Student: The target is the bacterial antitoxin HipB. What is the site like?

Tutor: It combines nonpolar helix surfaces, loops and an exposed strand. All structures and binding effects here are computed, not measured.

Student: Here is the target: MLITSPKQLGIYLRDVRRNQRRNQTKVGDIVGLKQTTVSKLERDPTSSSIESLMRLLSSLDLELHIQDKAVSREQAKLRDPDDW

And the starting minibinder, which receives the mutations: PPDYSLYDLLMNPDEDVLESFIEQTRDYPAAHRSGRRLLERYRAGEIEDLAPENVEYRIEPAPPPPQ

Predicted structure:
């Protein structure tokens, strides 16, 4: 999932959580986030911390990658998972 | 060191924001490694600008644990 804005990120996270049939309290408890922190990440993560995002991603079984766009295009062609 | 937000990371990334991201993601290997690779390429001159139009963020399902 390519992230294009903080708002799109929040909508995506809410969708993933709801598809897993988990409430905000449950997903937060796994990683030490309050329900209100999870709610803010889903509604408006603009001012949320990087660590809160990373904790929520971990609870949802997701991971974040950051790249320049030239590398992204090259990986889309080759599908090279160079971390293994 | 300032406590950067997701706005700073997504909309106003620079070398300081990226360094903070790398430090904050020590326990998250995918983010940590990809952040370090991006910074290394920037410092090597392979990327002239960390502006948001040149950087992208991708969320992927985590692989199963190695155990």
């Amino acid at each position: 999932m390519l992230i294009t804005s903080p708002k799109q990120l929040g909508i995506y996270l809410r969708d993933v959580r709801r598809n897993q049939r988990r409430n905000q309290t449950k997903v937060g408890d796994i990683v030490g986030l309050k329900q209100t922190t999870v709610s803010k990440l889903e509604r408006d993560p603009t001012s949320s911390s990087i660590e809160s995002l990373m904790r929520l991603l971990s609870s949802l079984d997701l991971e974040l990658h950051i790249q320049d766009k030239a590398v992204s295009r090259e990986q889309a062609k080759l599908r090279d998972p160079d971390d293994w | 060191p300032p406590d950067y937000s997701l706005y700073d990371l997504l909309m106003n990334p620079d070398e300081d924001v990226l360094e903070s991201f790398i430090e904050q993601t020590r326990d998250y290997p995918a983010a940590h490694r990809s952040g370090r690779r991006l910074l290394e390429r920037y410092r090597a001159g392979e990327i002239e600008d960390l502006a948001p139009e040149n950087v992208e963020y991708r969320i992927e399902p985590a692989p199963p644990p190695p155990q």

Binder Q24 touches target I50, and binder E56 meets target L2, Q67, K69 and S72. Does Q24L with E56S favour binding?

Tutor: Predicted binding stays about level, so the start remains the current lead. L24 still touches target I50, and S56 loses target L2 but keeps its hydrogen bonds, which may explain the tolerance.

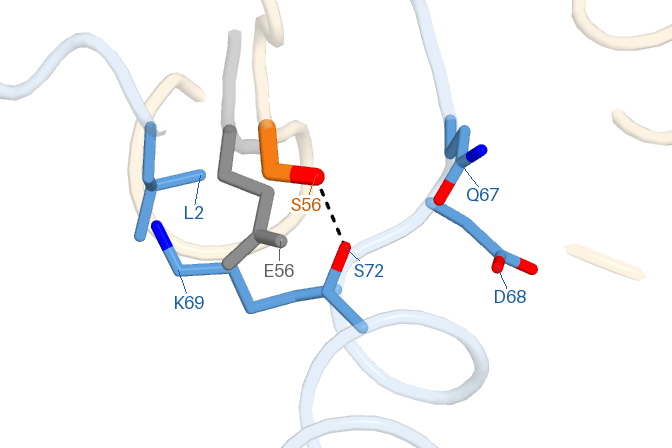
E56S beside target L2, Q67, K69 and S72, with the old side chain gray, the new orange and the target blue. The close-ups each come from a single predicted structure, whose polar contacts are dashed; the text counts only contacts that most of the models share.

Student: Binder A30 touches target E63, A31 bonds to target L64, and E53 and E56 meet target K69. Could A30I, A31E, E53R and E56K boost binding?

Tutor: No, predicted binding falls sharply, with no reliable placement. Glutamate may fit poorly against nonpolar target L64, and the new positive charges may repel target K69.

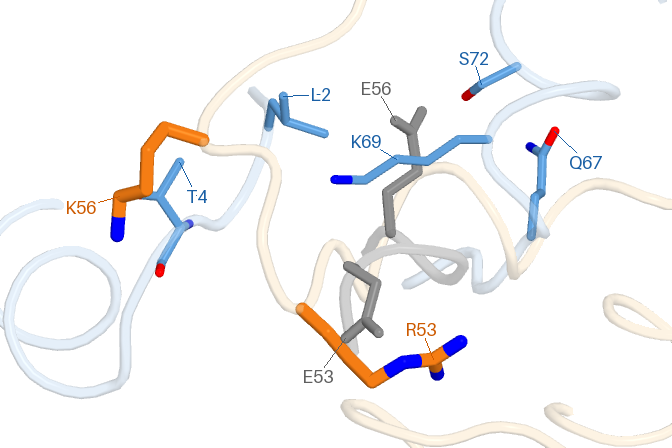
E56K and E53R, overlaid on the earlier pose, near target L2, Q67 and K69.

Student: Binder L38 touches target I66 and D68, and Y57 touches target I3 and I66. What is the effect of L38I with Y57W on affinity?

Tutor: Positive in the prediction, making this the current lead. I38 adds target Q67, and W57 adds target L64. The larger ring plausibly fills the nonpolar patch better, though either mutation could be responsible.

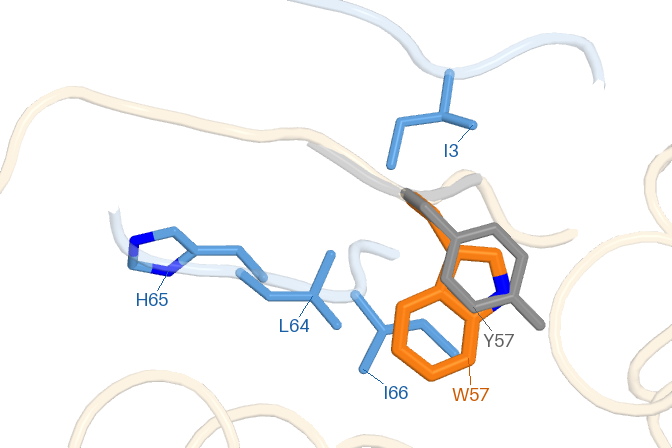
Y57W beside target I3, L64 and I66.

Student: Binder Y7 meets target T46, binder L9 meets target I50, and I59 sits among target I3, L9, Y12 and L62. How is binding affected by Y7F, L9E and I59E?

Tutor: Very negatively, as modelled, and no trustworthy pose emerges. Putting charges against nonpolar surfaces is the likely cost.

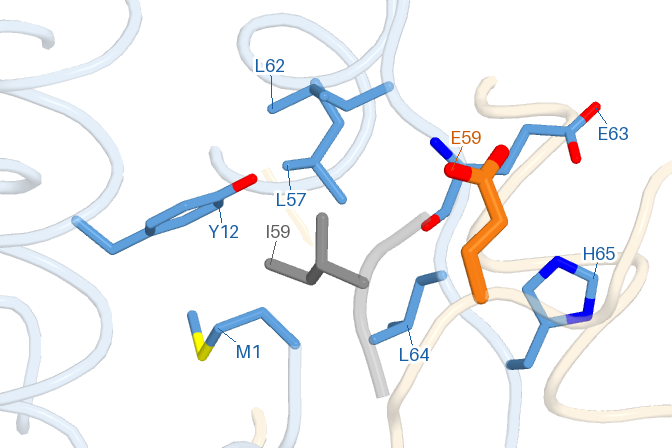
I59E, overlaid on the earlier pose, near target Y12, L57 and L62.

Student: Binder I38 touches target I66, Q67 and D68, and N54 pairs with target K69's backbone. Characterise the outcome of I38L with N54H.

Tutor: Impaired predicted binding. Both positions keep their partners, so their contacts don't explain it, although binder L6 loses packing against target S48 and S49.

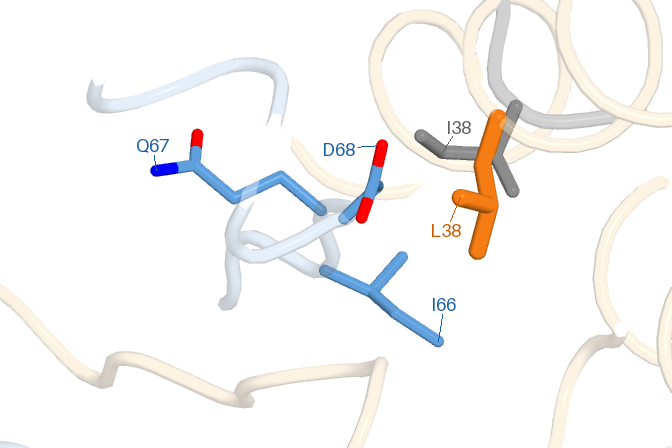
I38L beside target I66, Q67 and D68.

Student: Binder Y28 rests on target M54, I38 on target I66 through D68, and W57 on target I3, L64 and I66. Do Y28F, I38L and W57F favour binding?

Tutor: They are predicted to disfavour it. F28 adds target R55 and S58 and the others keep their partners, but binder L6 loses packing. This variant shares I38L with the previous one, hinting that isoleucine fits better.

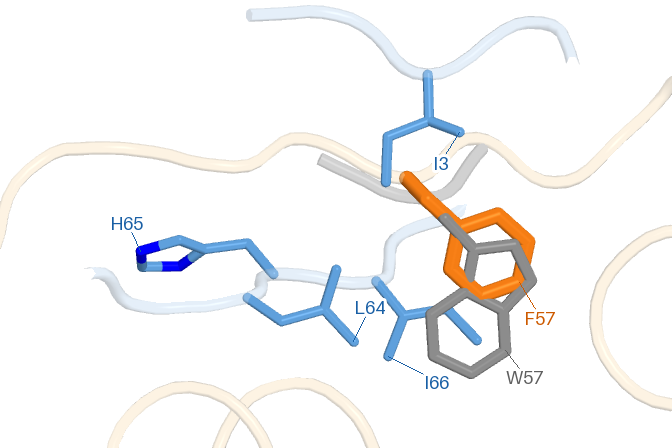
W57F beside target I3, L64 and I66.

Student: Binder S5 touches target S47, A62 touches target D61 and E63, and binder E40 and E46 lack steady contacts. Could S5T, E40R, E46R and A62E boost binding?

Tutor: Yes, predicted binding improves, and this becomes the current lead. T5 and E62 keep those partners, the arginines make no steady contact, and binder E60 gains a hydrogen bond to target M1. The cause is unclear, especially as E62 sits beside like charges.

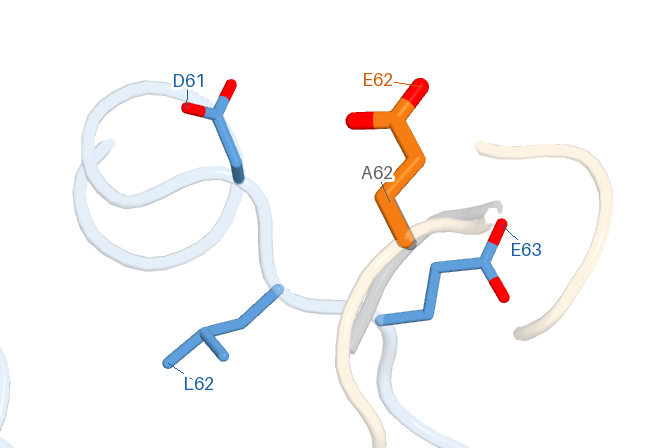
A62E beside target D61, L62 and E63.

Student: Binder L6 nestles among target P45, S48, S49, I50 and L53. L10 touches target I3 and P6, M11 target P6, and E62 target D61 and E63. What is the effect of L6M, L10Y, M11E and E62M?

Tutor: Negative for predicted affinity. Y10 gains hydrogen bonds to target I3 and T4, but M6 stops packing against target S48 through I50. Branched leucine may suit that hollow better.

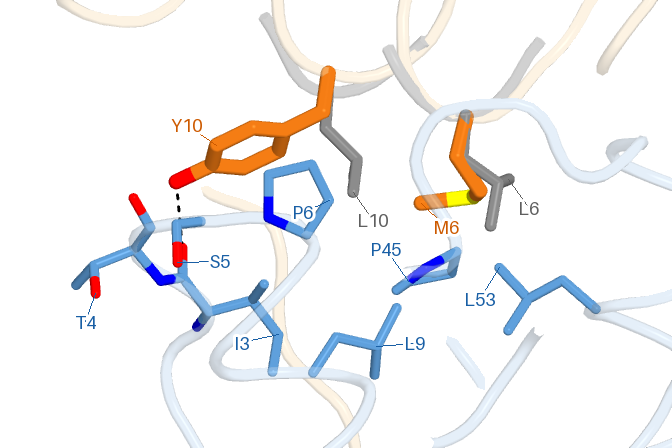
L6M and L10Y near target I3, T4, P6, P45 and L53.

Student: Binder L6 fills that hollow, L18 grazes target I66, and W57 covers target I3, L64 and I66. How is binding affected by L6M, L18I and W57M?

Tutor: Very negatively, by prediction. M6 loses target P45, M57 loses target I66, and I18 remains marginal. Flexible methionines probably reproduce the original shapes poorly.

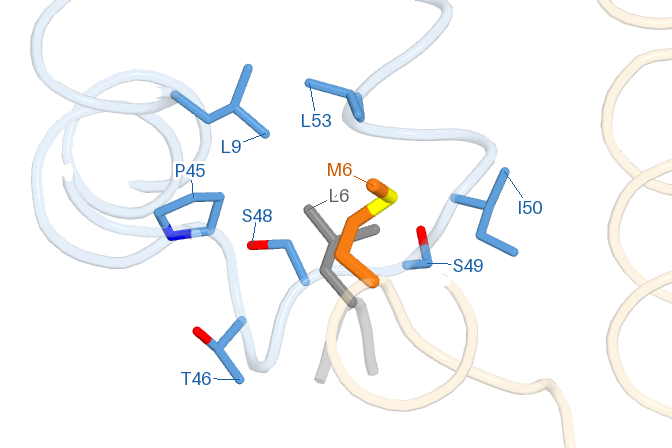
L6M beside target P45, T46, I50 and L53.

Student: Binder E53 brushes target K69, and E60 meets target M1, E63 and H65. Characterise E53R and E60V together with L6K in the hollow.

Tutor: Greatly impaired predicted binding. K6 retains only target S49, R53 has no steady partner, and V60 keeps only its backbone bond to target E63. Lysine's charge likely suits the hollow badly.

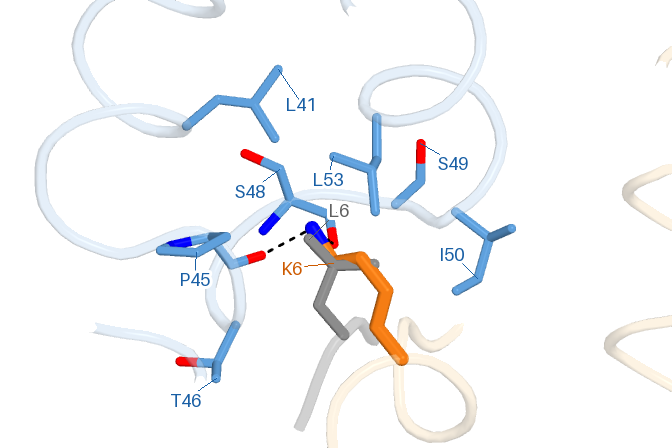
L6K beside target P45, S49, I50 and L53.

Student: Binder L9 touches target I50, E56 meets target L2, Q67, K69 and S72, and R58 meets target L2 and H65. Do L9A, E56D and R58K favour binding?

Tutor: They strongly disfavour it in the model. D56 gains a salt bridge to target K69 and K58 a hydrogen bond to target Q67, but A9 hardly reaches target I50. Lost nonpolar packing may outweigh the polar gains.

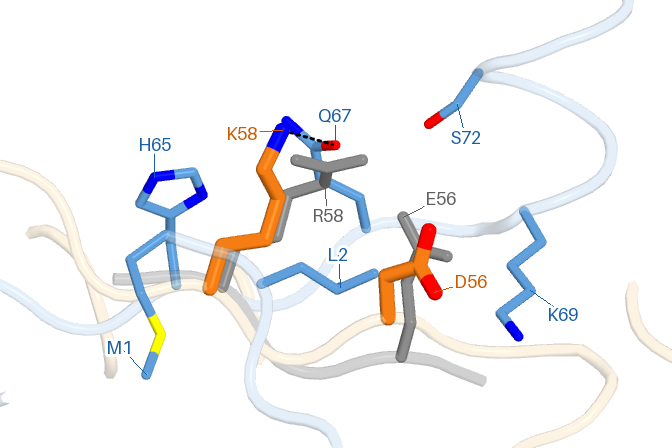
R58K and E56D near target L2, H65, Q67 and K69.

Student: Binder T25 touches target M54, while binder P13 and A51 lack steady contacts. Could P13G, T25S and A51D boost binding?

Tutor: Yes, they are predicted to, and this becomes the current lead. S25 only skims target M54, and G13 and D51 gain no steady partner, so contacts don't explain the improvement.

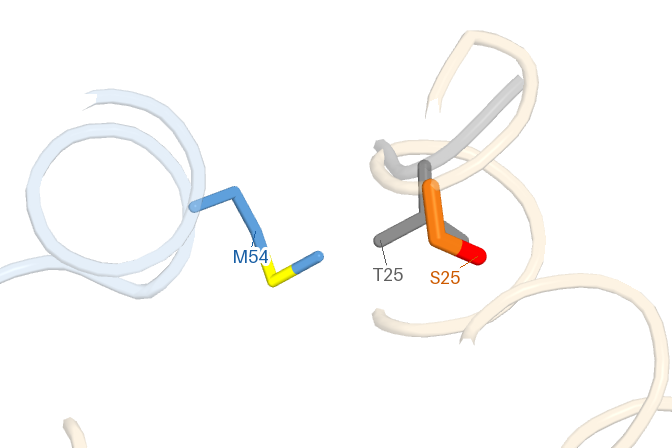
T25S beside target M54.

Student: Binder F21 touches target L64, A30 target E63, R58 target L2 and H65, and I59 the pocket around target Y12. What is the effect of F21Y, A30V, R58S and I59S?

Tutor: Strongly negative for computed affinity, with no dependable pose. Small, polar serine probably leaves that pocket unfilled, though the other mutations may contribute.

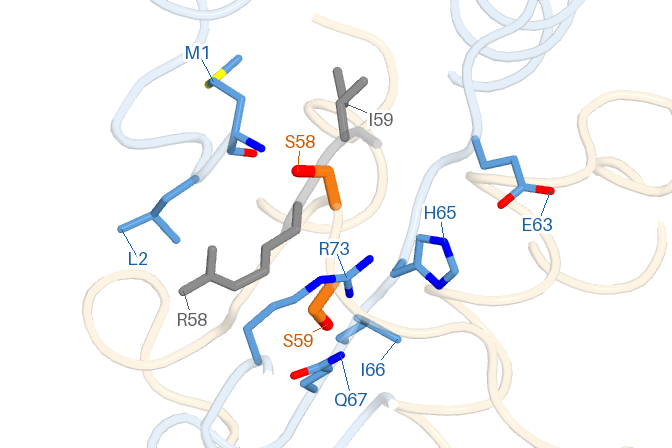
I59S and R58S, overlaid on the earlier pose, near target M1, L2 and H65.

Student: Binder Y28 lies against target M54 and S58, and I47 against target D68. How is binding affected by Y28R with I47A?

Tutor: Very negatively, as predicted. R28 hydrogen-bonds to target M54 and S58, but A47 loses target D68, and binder R41 stops packing there. The new bonds apparently cannot replace the ring and the lost bulk.

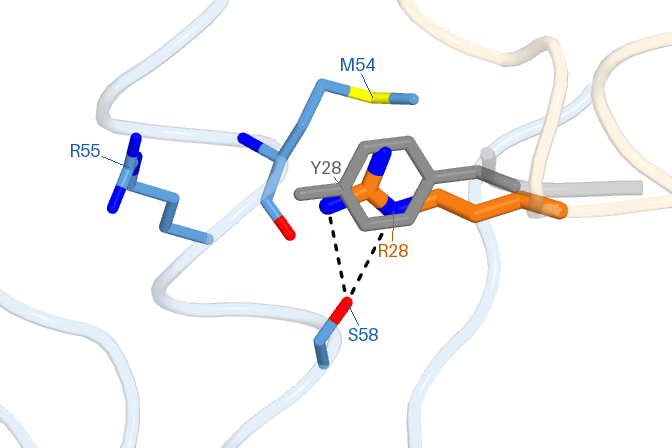
Y28R beside target M54, R55 and S58.

Student: Binder Y4 grazes target S48 through I50, and binder L9 touches target I50. Characterise Y4F with L9S.

Tutor: Greatly impaired binding is expected. Both remain near target I50, but binder L6 loses packing against target S48 and S49. As with L9A, a smaller side chain may support this helix poorly.

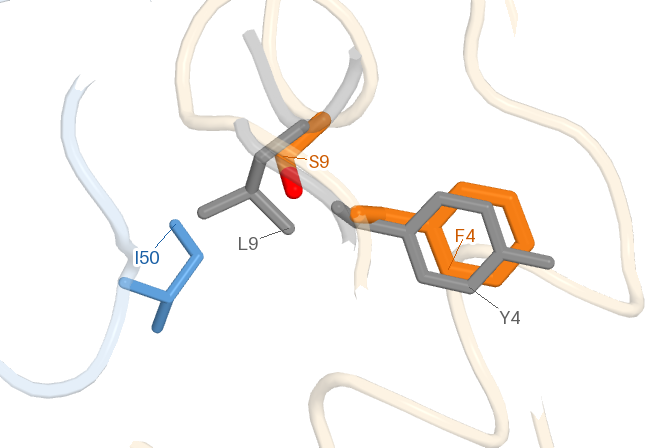
Y4F and L9S beside target I50.

Student: Binder Q24 touches target I50, R33 touches target W84, and S34 hydrogen-bonds to target I66's backbone. Do Q24R, R33L and S34T favour binding?

Tutor: They strongly disfavour predicted binding, leaving the placement uncertain. Threonine's extra methyl might crowd the target strand, or arginine might suit target I50 poorly.

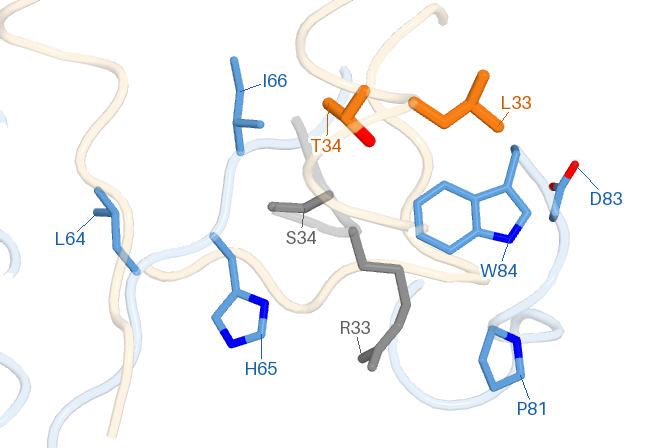
S34T and R33L, overlaid on the earlier pose, near target H65, I66 and W84.

Student: Binder L18 grazes target I66, E56 meets target L2, Q67 and K69, and W57 covers target I3, L64 and I66. Could L18I, E56D and W57I boost binding?

Tutor: No, modelled binding drops steeply. I18 stays marginal and D56 forms a salt bridge with target K69, but I57 loses target I66, as methionine did. Spanning this patch seems to take an aromatic ring.

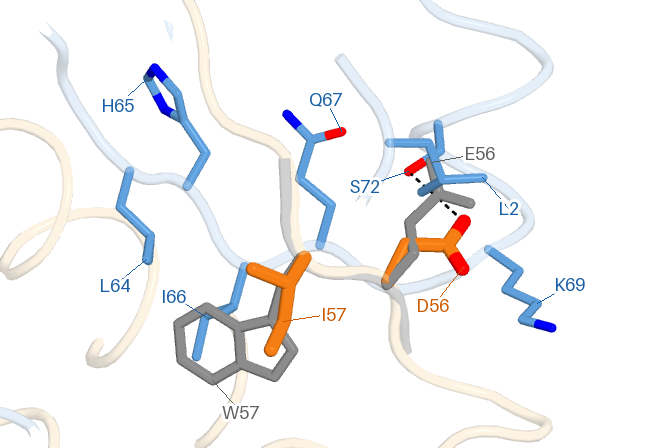
E56D and W57I near target L2, L64, I66 and K69.

Student: Binder N54, E56 and R58 pair with the backbones of target K69, Q67 and H65. What is the effect of N54D, E56Q and R58Q?

Tutor: Strongly negative for predicted affinity. All three positions lose steady contact, suggesting that side chains help position the strand even where its backbone does the bonding.

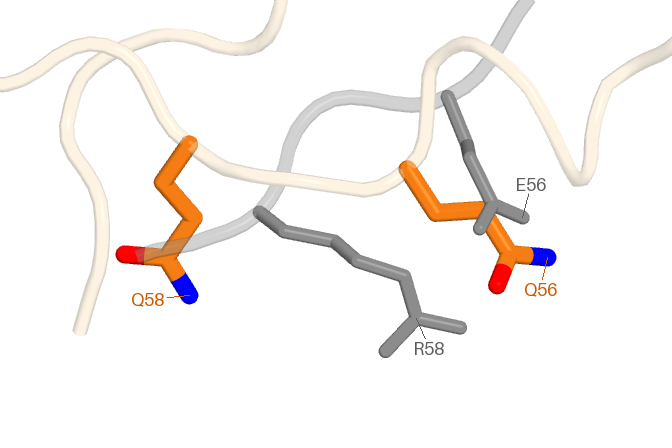
E56Q and R58Q, with the old binder overlaid on the new pose and no target residue near enough to draw.

Student: Which design comes out best overall?

Tutor: The one carrying S5T, P13G, T25S, L38I, E40R, E46R, A51D, Y57W and A62E. It is predicted to bind far better than the start, with a confidently modelled interface. Its sequence is: PPDYTLYDLLMNGDEDVLESFIEQSRDYPAAHRSGRRILRRYRAGRIEDLDPENVEWRIEPEPPPPQ

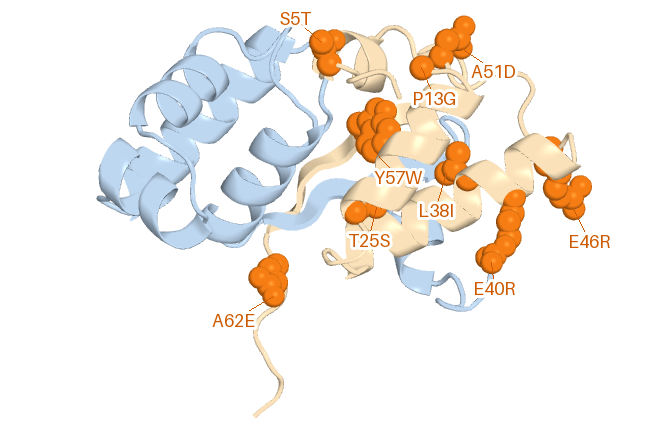
The final complex, with the target pale blue, the binder pale orange and side chains that differ from the start as orange spheres.

Student: What does this target want from a binder?

Tutor: The predictions favour a binder segment, N54 through E62, that pairs backbones with the target's strand and N-terminus. It carries an aromatic residue at 57, tryptophan in the best design, over target I3, L64 and I66, and nonpolar I59 beside target Y12.

They also favour binder leucines at 6 and 9 around target I50, Y28 against target M54, and small residues at 31 and 34 along the target strand. Binder I38 and I47 pack against target D68, which forms a salt bridge with binder R41.

Because the mutations came in groups, these individual roles are inferences. Still, the predictions argue against charging or shrinking the nonpolar anchors, replacing the strand's polar side chains wholesale, or trading packing for extra hydrogen bonds and salt bridges.